The binder in this tutorial covers a largely hydrophobic patch on an ASCH/PUA domain-containing protein from Bacillales. Aromatic and branched side chains on the target's strands form the middle of the patch, with loops on either side.

Target sequence: MSNQKHELKILPEYFQAVWDRTKTFEIRKNDRSFSVGDTLVLKEWTASEGYTGSAIVLNVTYLFDDLAFLKEGYVILGLSDYISREGLGDEN

Starting binder, an 85-residue minibinder: MSKEKVKKAWKELIKLAKELKKKGEPITYEIIMDVLKKYGISKNELFSMILYWLKNGPLFAESGDKEAQKEIFKLAVDLQAEYQD

Folding the sequences together gives this model.
């Protein structure tokens, strides 16, 4: 079973949605050989200011890469509940 | 997440896709966005629920709705990929 760690940039809107559990997936170019069981570190990032310092750590629960539905080279990563979260929303 | 609103939106999208198919017309991004606005839900909420169903069994399981569900899912994917690429 793979257990690679992947650090990914994520825009604030999507970061907040994952933080709030309204978004349980990521669609990404599969340029890193993602596998079920891998760890994702979603790092909040903006083009104007770079990394904000906030992050969410979680696991990949499934992969979906059917070309009938996705552009070539893309994968949908199912997200577990977070293992840890750090940032302004962490006060809850 | 408002699962009740997402379920209603999903059912409405399926109904619309089937009605359009009878006319020889595809469901469109504009129609999906209009339905999402009507129910006050986000693309993320809709797509998360679709993926939940895909993982846990019912999506694409009912033969009568399968083509409509696939068409909507394909457009929902395109909406996400367009904004993240």
């Amino acid at each position: 079973m793979s257990n690679q760690k992947h650090e990914l940039k994520i825009l604030p809107e999507y970061f907040q949605a994952v933080w709030d559990r309204t978004k349980t997936f990521e669609i990404r170019k599969n340029d890193r050989s993602f596998s079920v069981g891998d760890t994702l570190v979603l790092k909040e990032w903006t083009a104007s200011e770079g990394y904000t310092g906030s992050a969410i750590v979680l696991n990949v629960t499934y992969l979906f890469d059917d070309l009938a539905f996705l552009k070539e080279g893309y994968v949908i990563l199912g997200l577990s509940d977070y293992i840890s979260r750090e940032g302004l929303g962490d006060e809850n | 997440m408002s699962k009740e609103k997402v379920k209603k939106a999903w059912k409405e999208l399926i109904k619309l896709a089937k009605e359009l198919k009878k006319k020889g017309e595809p469901i469109t991004y504009e129609i999906i966005m209009d339905v999402l606005k009507k129910y006050g839900i986000s693309k993320n909420e809709l797509f998360s629920m679709i993926l939940y169903w895909l993982k846990n069994g019912p999506l694409f399981a009912e033969s009568g709705d399968k083509e409509a569900q696939k068409e909507i899912f394909k457009l929902a994917v395109d909406l996400q990929a367009e904004y993240q690429d």

At the start, the binder's third helix lies across the target's strand residues Phe25, Ile27, Tyr62, Phe64 and Ile76, and reaches the loop from Thr22 to Thr24. Its fourth helix meets another target loop at Phe69 and Leu70. All structures and changes in binding described here come from computation, not experiment. Each round mutates the working design, the best one so far, and is compared with it.

## Round 1: Position 51

What happens when L51I moves the branch of a side chain in the binder's third helix? Binding is predicted to strengthen greatly, and the mutation enters the working design. Leu51 lay against the target's Phe25, Tyr62 and Ile76. Ile51 keeps Tyr62 and Ile76 but leaves Phe25, while the binder's Leu54 now reaches Tyr62. Branching nearer the backbone may let the helix settle more snugly on the strands.

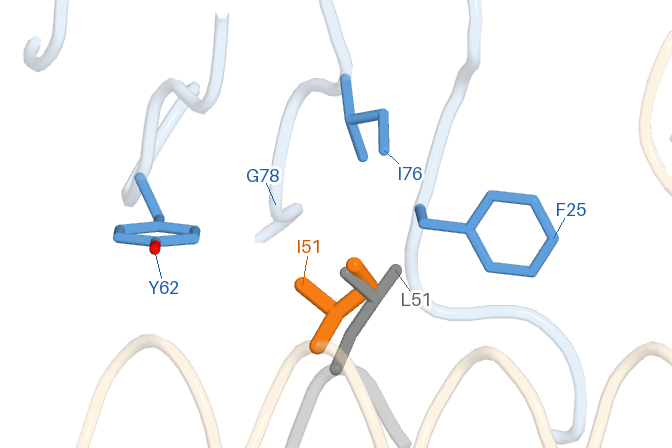
L51I near the target's Phe25, Tyr62, Ile76 and Gly78, with the old side chain gray, the new one orange and target residues blue. Here and below, any dashes link polar atoms that lie close in one sampled model; the text follows the consensus of the predictions, so the two can differ.

## Round 2: Positions 51 and 70

How does the binder fare with I51L+K70F? The pair is expected to reduce affinity sharply and is dropped. The model cannot place this variant reliably, so its contacts are unknown. Undoing the previous mutation could explain the loss, which leaves open whether phenylalanine can replace the binder's Lys70 against the target's Phe69.

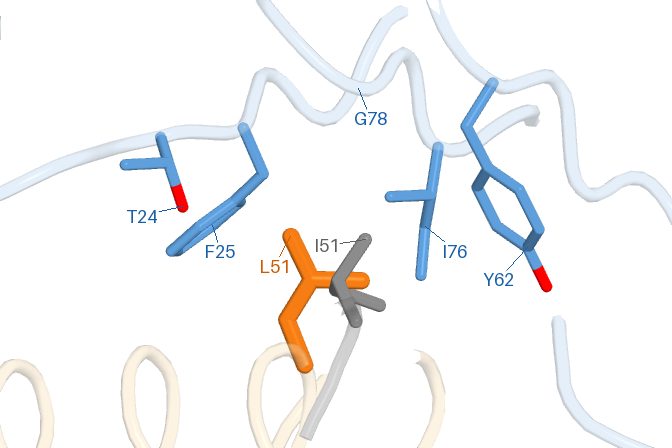
I51L beside the target's Thr24, Phe25, Tyr62, Ile76 and Gly78.

## Round 3: Position 5

Does K5S, in the binder's first helix, make a difference? It is predicted to weaken binding considerably, so Lys5 stays. Neither residue touches the target consistently, and the contacts offer no explanation. Serine favors helices less than lysine does, so an effect on the binder's own fold is possible.

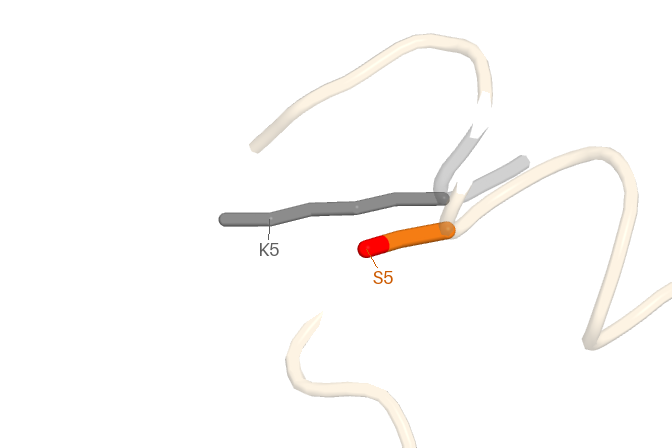
K5S, with no target residue near enough to draw.

## Round 4: Positions 47 and 83

What comes of replacing two aromatic side chains through F47L+Y83M? A large drop in affinity is expected, and neither mutation is kept. The binder's Phe47 rested on the target's Phe25, Ile27 and Ile76, and its Tyr83, in the tail after the fourth helix, on the target's Tyr74. The variant has no dependable bound arrangement, and this round alone cannot say which ring is missed.

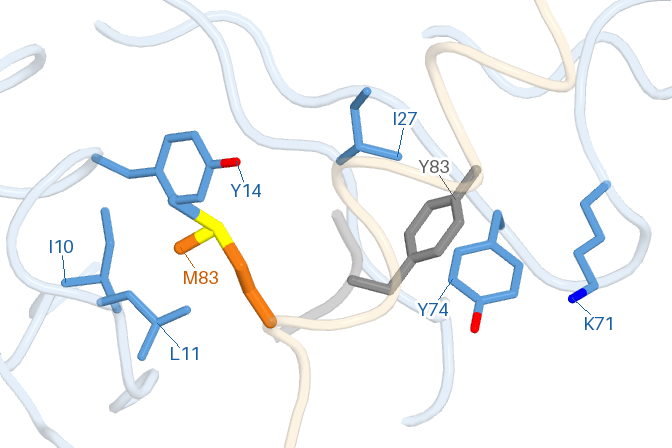
Y83M among the target's Ile10, Leu11, Tyr14, Ile27, Lys71 and Tyr74.

## Round 5: Positions 73 and 83

And if the mutations are F73L+Y83Q? Binding is predicted to weaken greatly, leaving the working design as it is. The binder gives up the Phe73 ring that met the target's Phe64 and Phe69, along with the Tyr83 ring that met Tyr74. Either loss could matter, and the modelled complex is too uncertain to show what the replacements do.

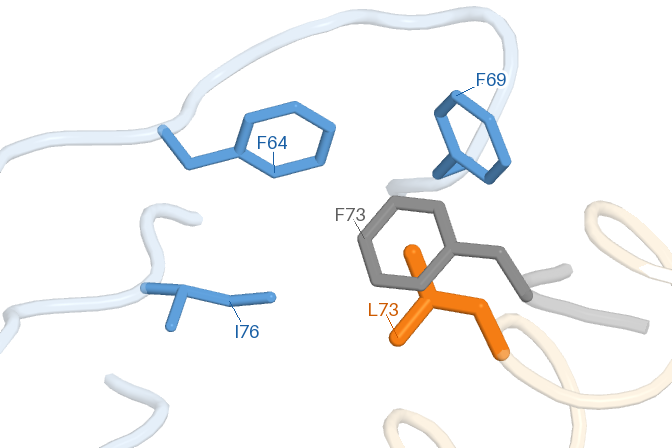
F73L facing the target's Phe64, Phe69 and Ile76.

## Round 6: Position 83

What does Y83M do by itself? It is expected to reduce affinity steeply, so Tyr83 remains. Again the binder finds no clear placement. Flexible methionine probably cannot stand in for a flat ring against the target's Tyr74, and this mutation would be enough to account for round 4.

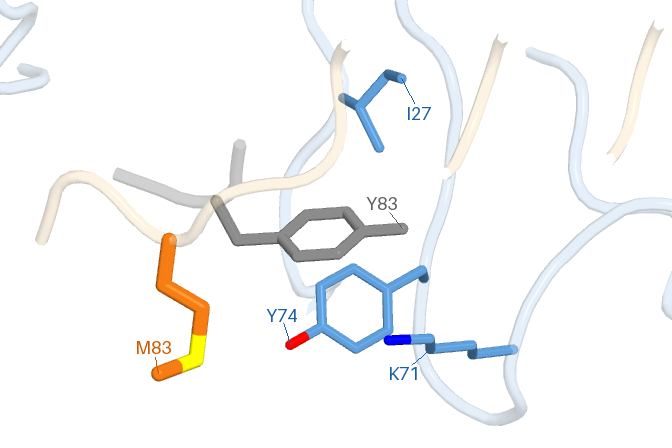
Y83M next to the target's Ile27, Lys71 and Tyr74.

## Round 7: Positions 70 and 73

How does the fourth helix respond to K70E+F73L? Together they are predicted to weaken binding substantially and are set aside. Both new binder residues still touch the target's Phe69, but Leu73 no longer reaches Phe64. The smaller side chain may leave a gap between those rings, although the charge reversal at position 70 could also contribute.

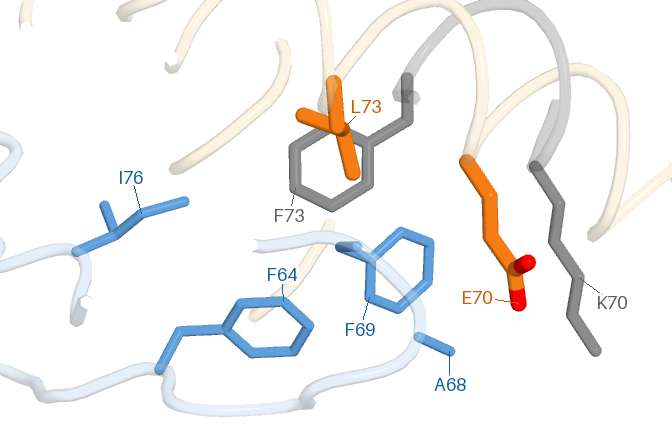
F73L and K70E with the target's Phe64, Ala68, Phe69 and Ile76.

## Round 8: Position 51

What is the effect of a much larger side chain, as in I51W? Affinity is expected to fall sharply, and Ile51 stays. No trustworthy complex emerges with tryptophan. The space that isoleucine fills against the target's Tyr62 and Ile76 is probably too tight for a double ring.

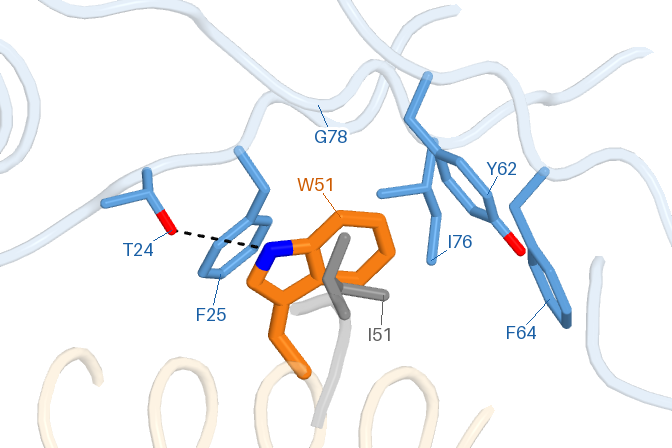
I51W amid the target's Thr24, Phe25, Tyr62, Phe64, Ile76 and Gly78.

## Round 9: Positions 20 and 83

What follows from L20A+Y83M? This combination is predicted to weaken binding severely and is discarded. The binder's Leu20, in the first helix, had no lasting contact with the target, and the variant's position is unresolved. Removing Tyr83 was already costly alone, so little can be learned about Ala20.

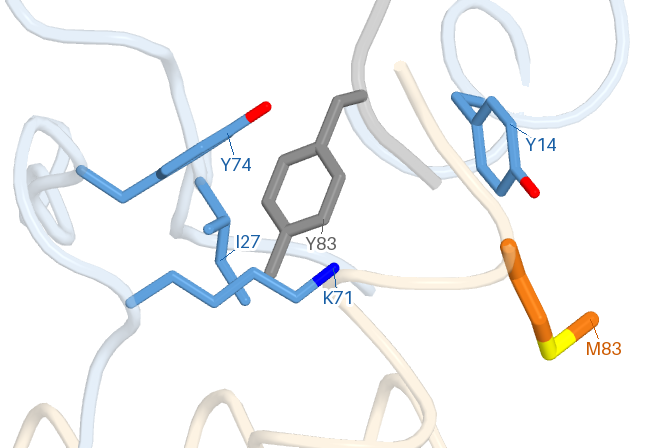
Y83M, overlaid on the working design's pose, near the target's Tyr14, Ile27, Lys71 and Tyr74.

## Round 10: Position 47

How does F47M play out in the third helix? It is expected to enhance affinity and is carried forward. Phe47 spanned the target's Phe25, Ile27 and Ile76, whereas Met47 touches only Phe25. The contacts alone do not explain the gain, but a slimmer hydrophobic side chain may fit with less crowding than a rigid ring.

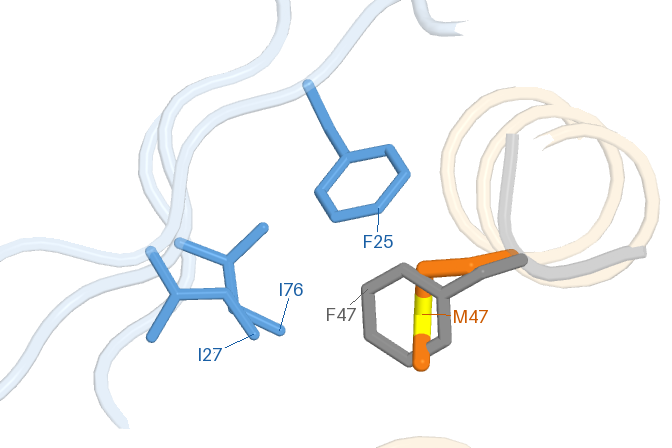
F47M against the target's Phe25, Ile27 and Ile76.

## Round 11: Position 47

Does M47L change the picture? Predicted binding is about the same, and the working design keeps Met47. Leucine rests on the target's Phe25 just as methionine does, suggesting that a medium-sized nonaromatic hydrophobe is what suits this spot. That also points to Y83M as the trouble in round 4.

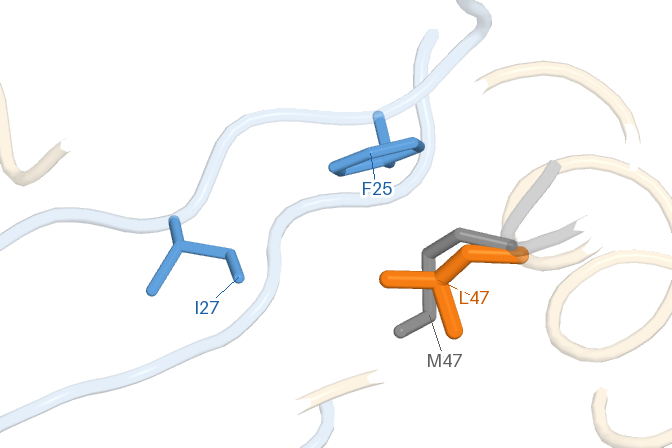
M47L beside the target's Phe25 and Ile27.

## Round 12: Position 52

What if Y52D puts a negative charge on the third helix? Affinity is expected to hold roughly steady, and the mutation is not adopted. Neither side chain at binder position 52 engages the target consistently. The binder's nearby Lys55 gains a hydrogen bond to the target's Thr61, with no evident benefit.

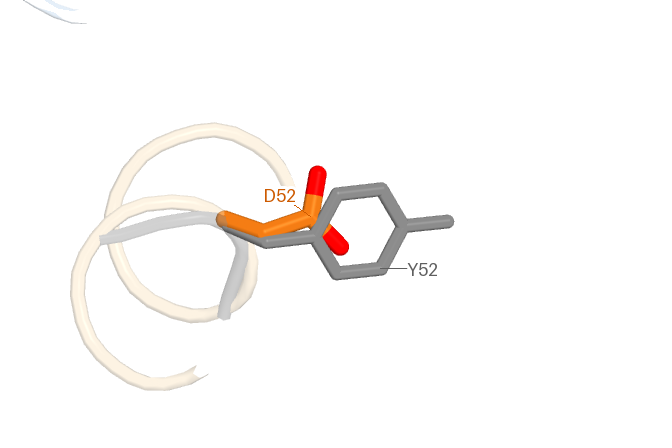
Y52D, with no target residue within drawing range.

## Round 13: Position 67

Where does E67D leave the design? Binding is predicted to be essentially unchanged, so Glu67 is retained. This residue of the binder's fourth helix makes no regular contact with the target in either form, and shortening it preserves its charge.

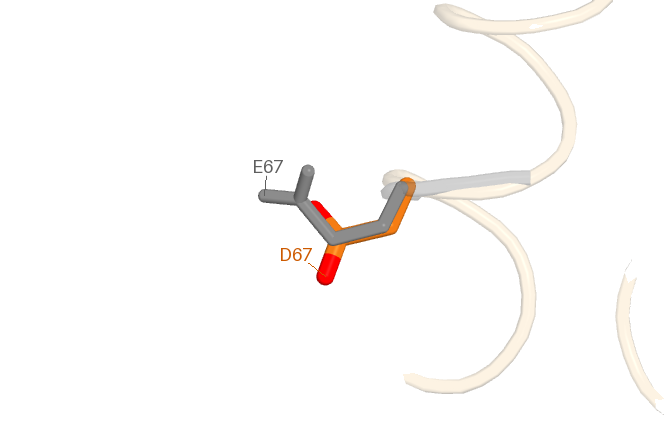
E67D, shown without any target residue close by.

## Round 14: Position 51

How does an unbranched side chain do, with I51M? It is expected to reduce affinity and is passed over. Met51 still meets the target's Tyr62 and Ile76, but the binder's Lys55 loses touch with Thr61. Since leucine, tryptophan and methionine all trail isoleucine, this site seems to select for a compact shape as well as hydrophobicity.

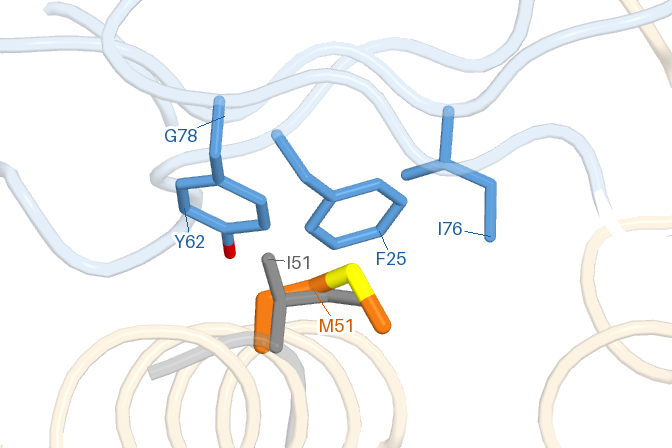
I51M near the target's Phe25, Tyr62, Ile76 and Gly78.

## Round 15: Position 73

What does enlarging the ring through F73W bring? Binding is predicted to weaken drastically, and Phe73 stays. In the working design, this binder residue nestles among the target's Phe64, Phe69 and Ile76. Tryptophan may overfill that space, though the variant's placement is too doubtful to confirm a clash.

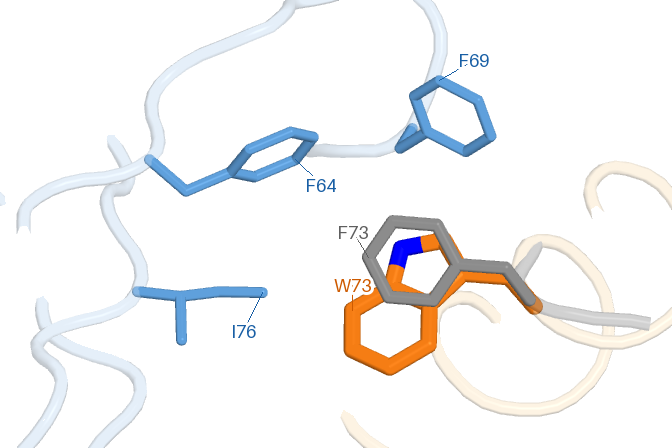
F73W, superimposed on the working design's pose, with the target's Phe64, Phe69 and Ile76.

## Round 16: Positions 77 and 80

What results from V77I+Q80H, in the fourth helix and the tail beyond it? The pair is expected to enhance affinity, and both join the working design. Val77 only grazed the target's Phe69, Leu70 and Ile76, while the longer Ile77 sits firmly against them. His80 lies on the target's Phe25 and Ile27 as glutamine did, now with a ring.

The binder's Glu82 also reaches the target's Ile27, and the backbone of its Tyr83 hydrogen-bonds to the target's Lys71. Fuller packing and a better seated tail are plausible reasons for the gain, but neither mutation can be credited separately.

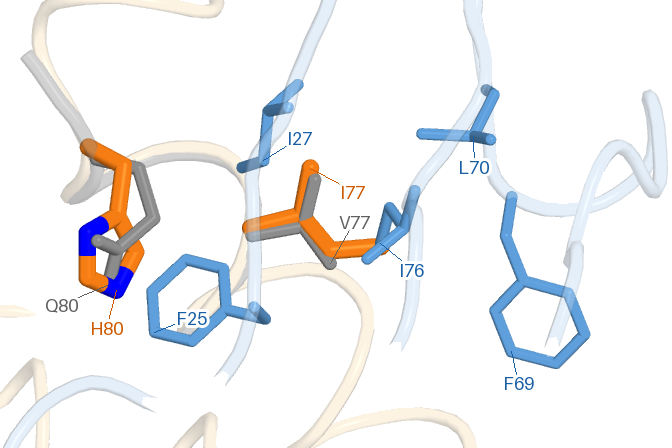
V77I and Q80H with the target's Phe25, Ile27, Phe69, Leu70 and Ile76.

## Round 17: Positions 44 and 49

How do the third-helix mutations N44E+M49Y turn out? They are predicted to weaken binding greatly and are left out. Binder position 49 stays clear of steady target contact. Glu44 keeps asparagine's contact with the target's Lys23 and adds Tyr14, but brings its negative charge close to the target's Glu13.

The binder's Glu45 loses its backbone hydrogen bond to the target's Thr22, and its Glu82 and Tyr83 slip off Ile27 and Leu70, respectively. Repulsion may be shifting the binder, although a role for Tyr49 cannot be excluded.

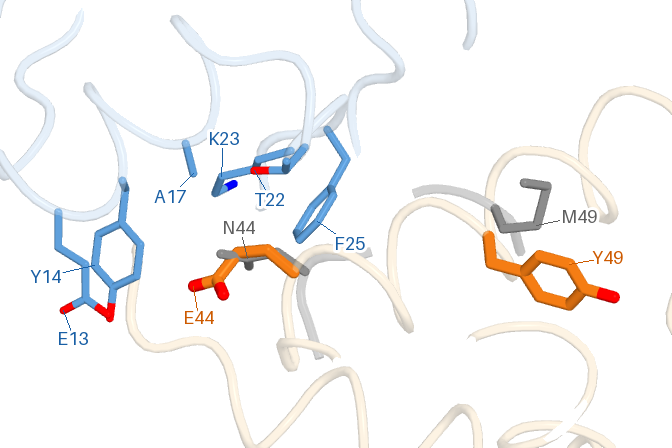
N44E and M49Y near the target's Glu13, Tyr14, Ala17, Thr22, Lys23 and Phe25.

## What the target wants

The best design overall comes from round 16. It carries F47M+L51I+V77I+Q80H and is predicted to bind far more strongly than the starting binder, with a confidently modelled interface.

Final sequence: MSKEKVKKAWKELIKLAKELKKKGEPITYEIIMDVLKKYGISKNELMSMIIYWLKNGPLFAESGDKEAQKEIFKLAIDLHAEYQD

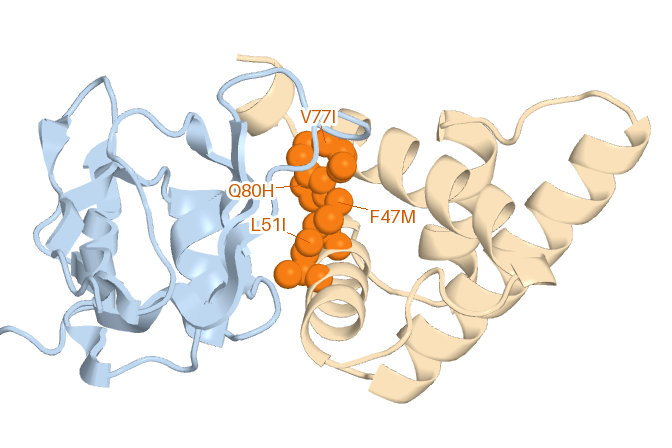
The final complex, with the target pale blue, the binder pale orange and the side chains that differ from the start as orange spheres.

The predictions favor hydrophobic side chains of carefully matched size. On the binder, that means isoleucine at 51 against the target's Tyr62 and Ile76, and methionine or leucine at 47 against Phe25. The target's Phe64 and Phe69 appear best served by phenylalanine at 73. Isoleucine at 77 and histidine at 80 are favored as a pair, and tyrosine at 83 seems to anchor the tail against the target's Ile27, Leu70, Lys71 and Tyr74.

Polar contacts line the edge of the modelled interface. The binder's Ser48 hydrogen-bonds to the target's Thr22 and Thr24, and its Glu82 forms a salt bridge with the target's Lys23, though neither binder residue was varied.

The predictions argue against tryptophan at binder positions 51 or 73, losing the ring at 83 and, more tentatively, placing an acid at 44 near the target's Glu13. Positions 52 and 67 tolerate aspartate, but the predicted cost of K5S shows that a residue away from the interface is not always free to change.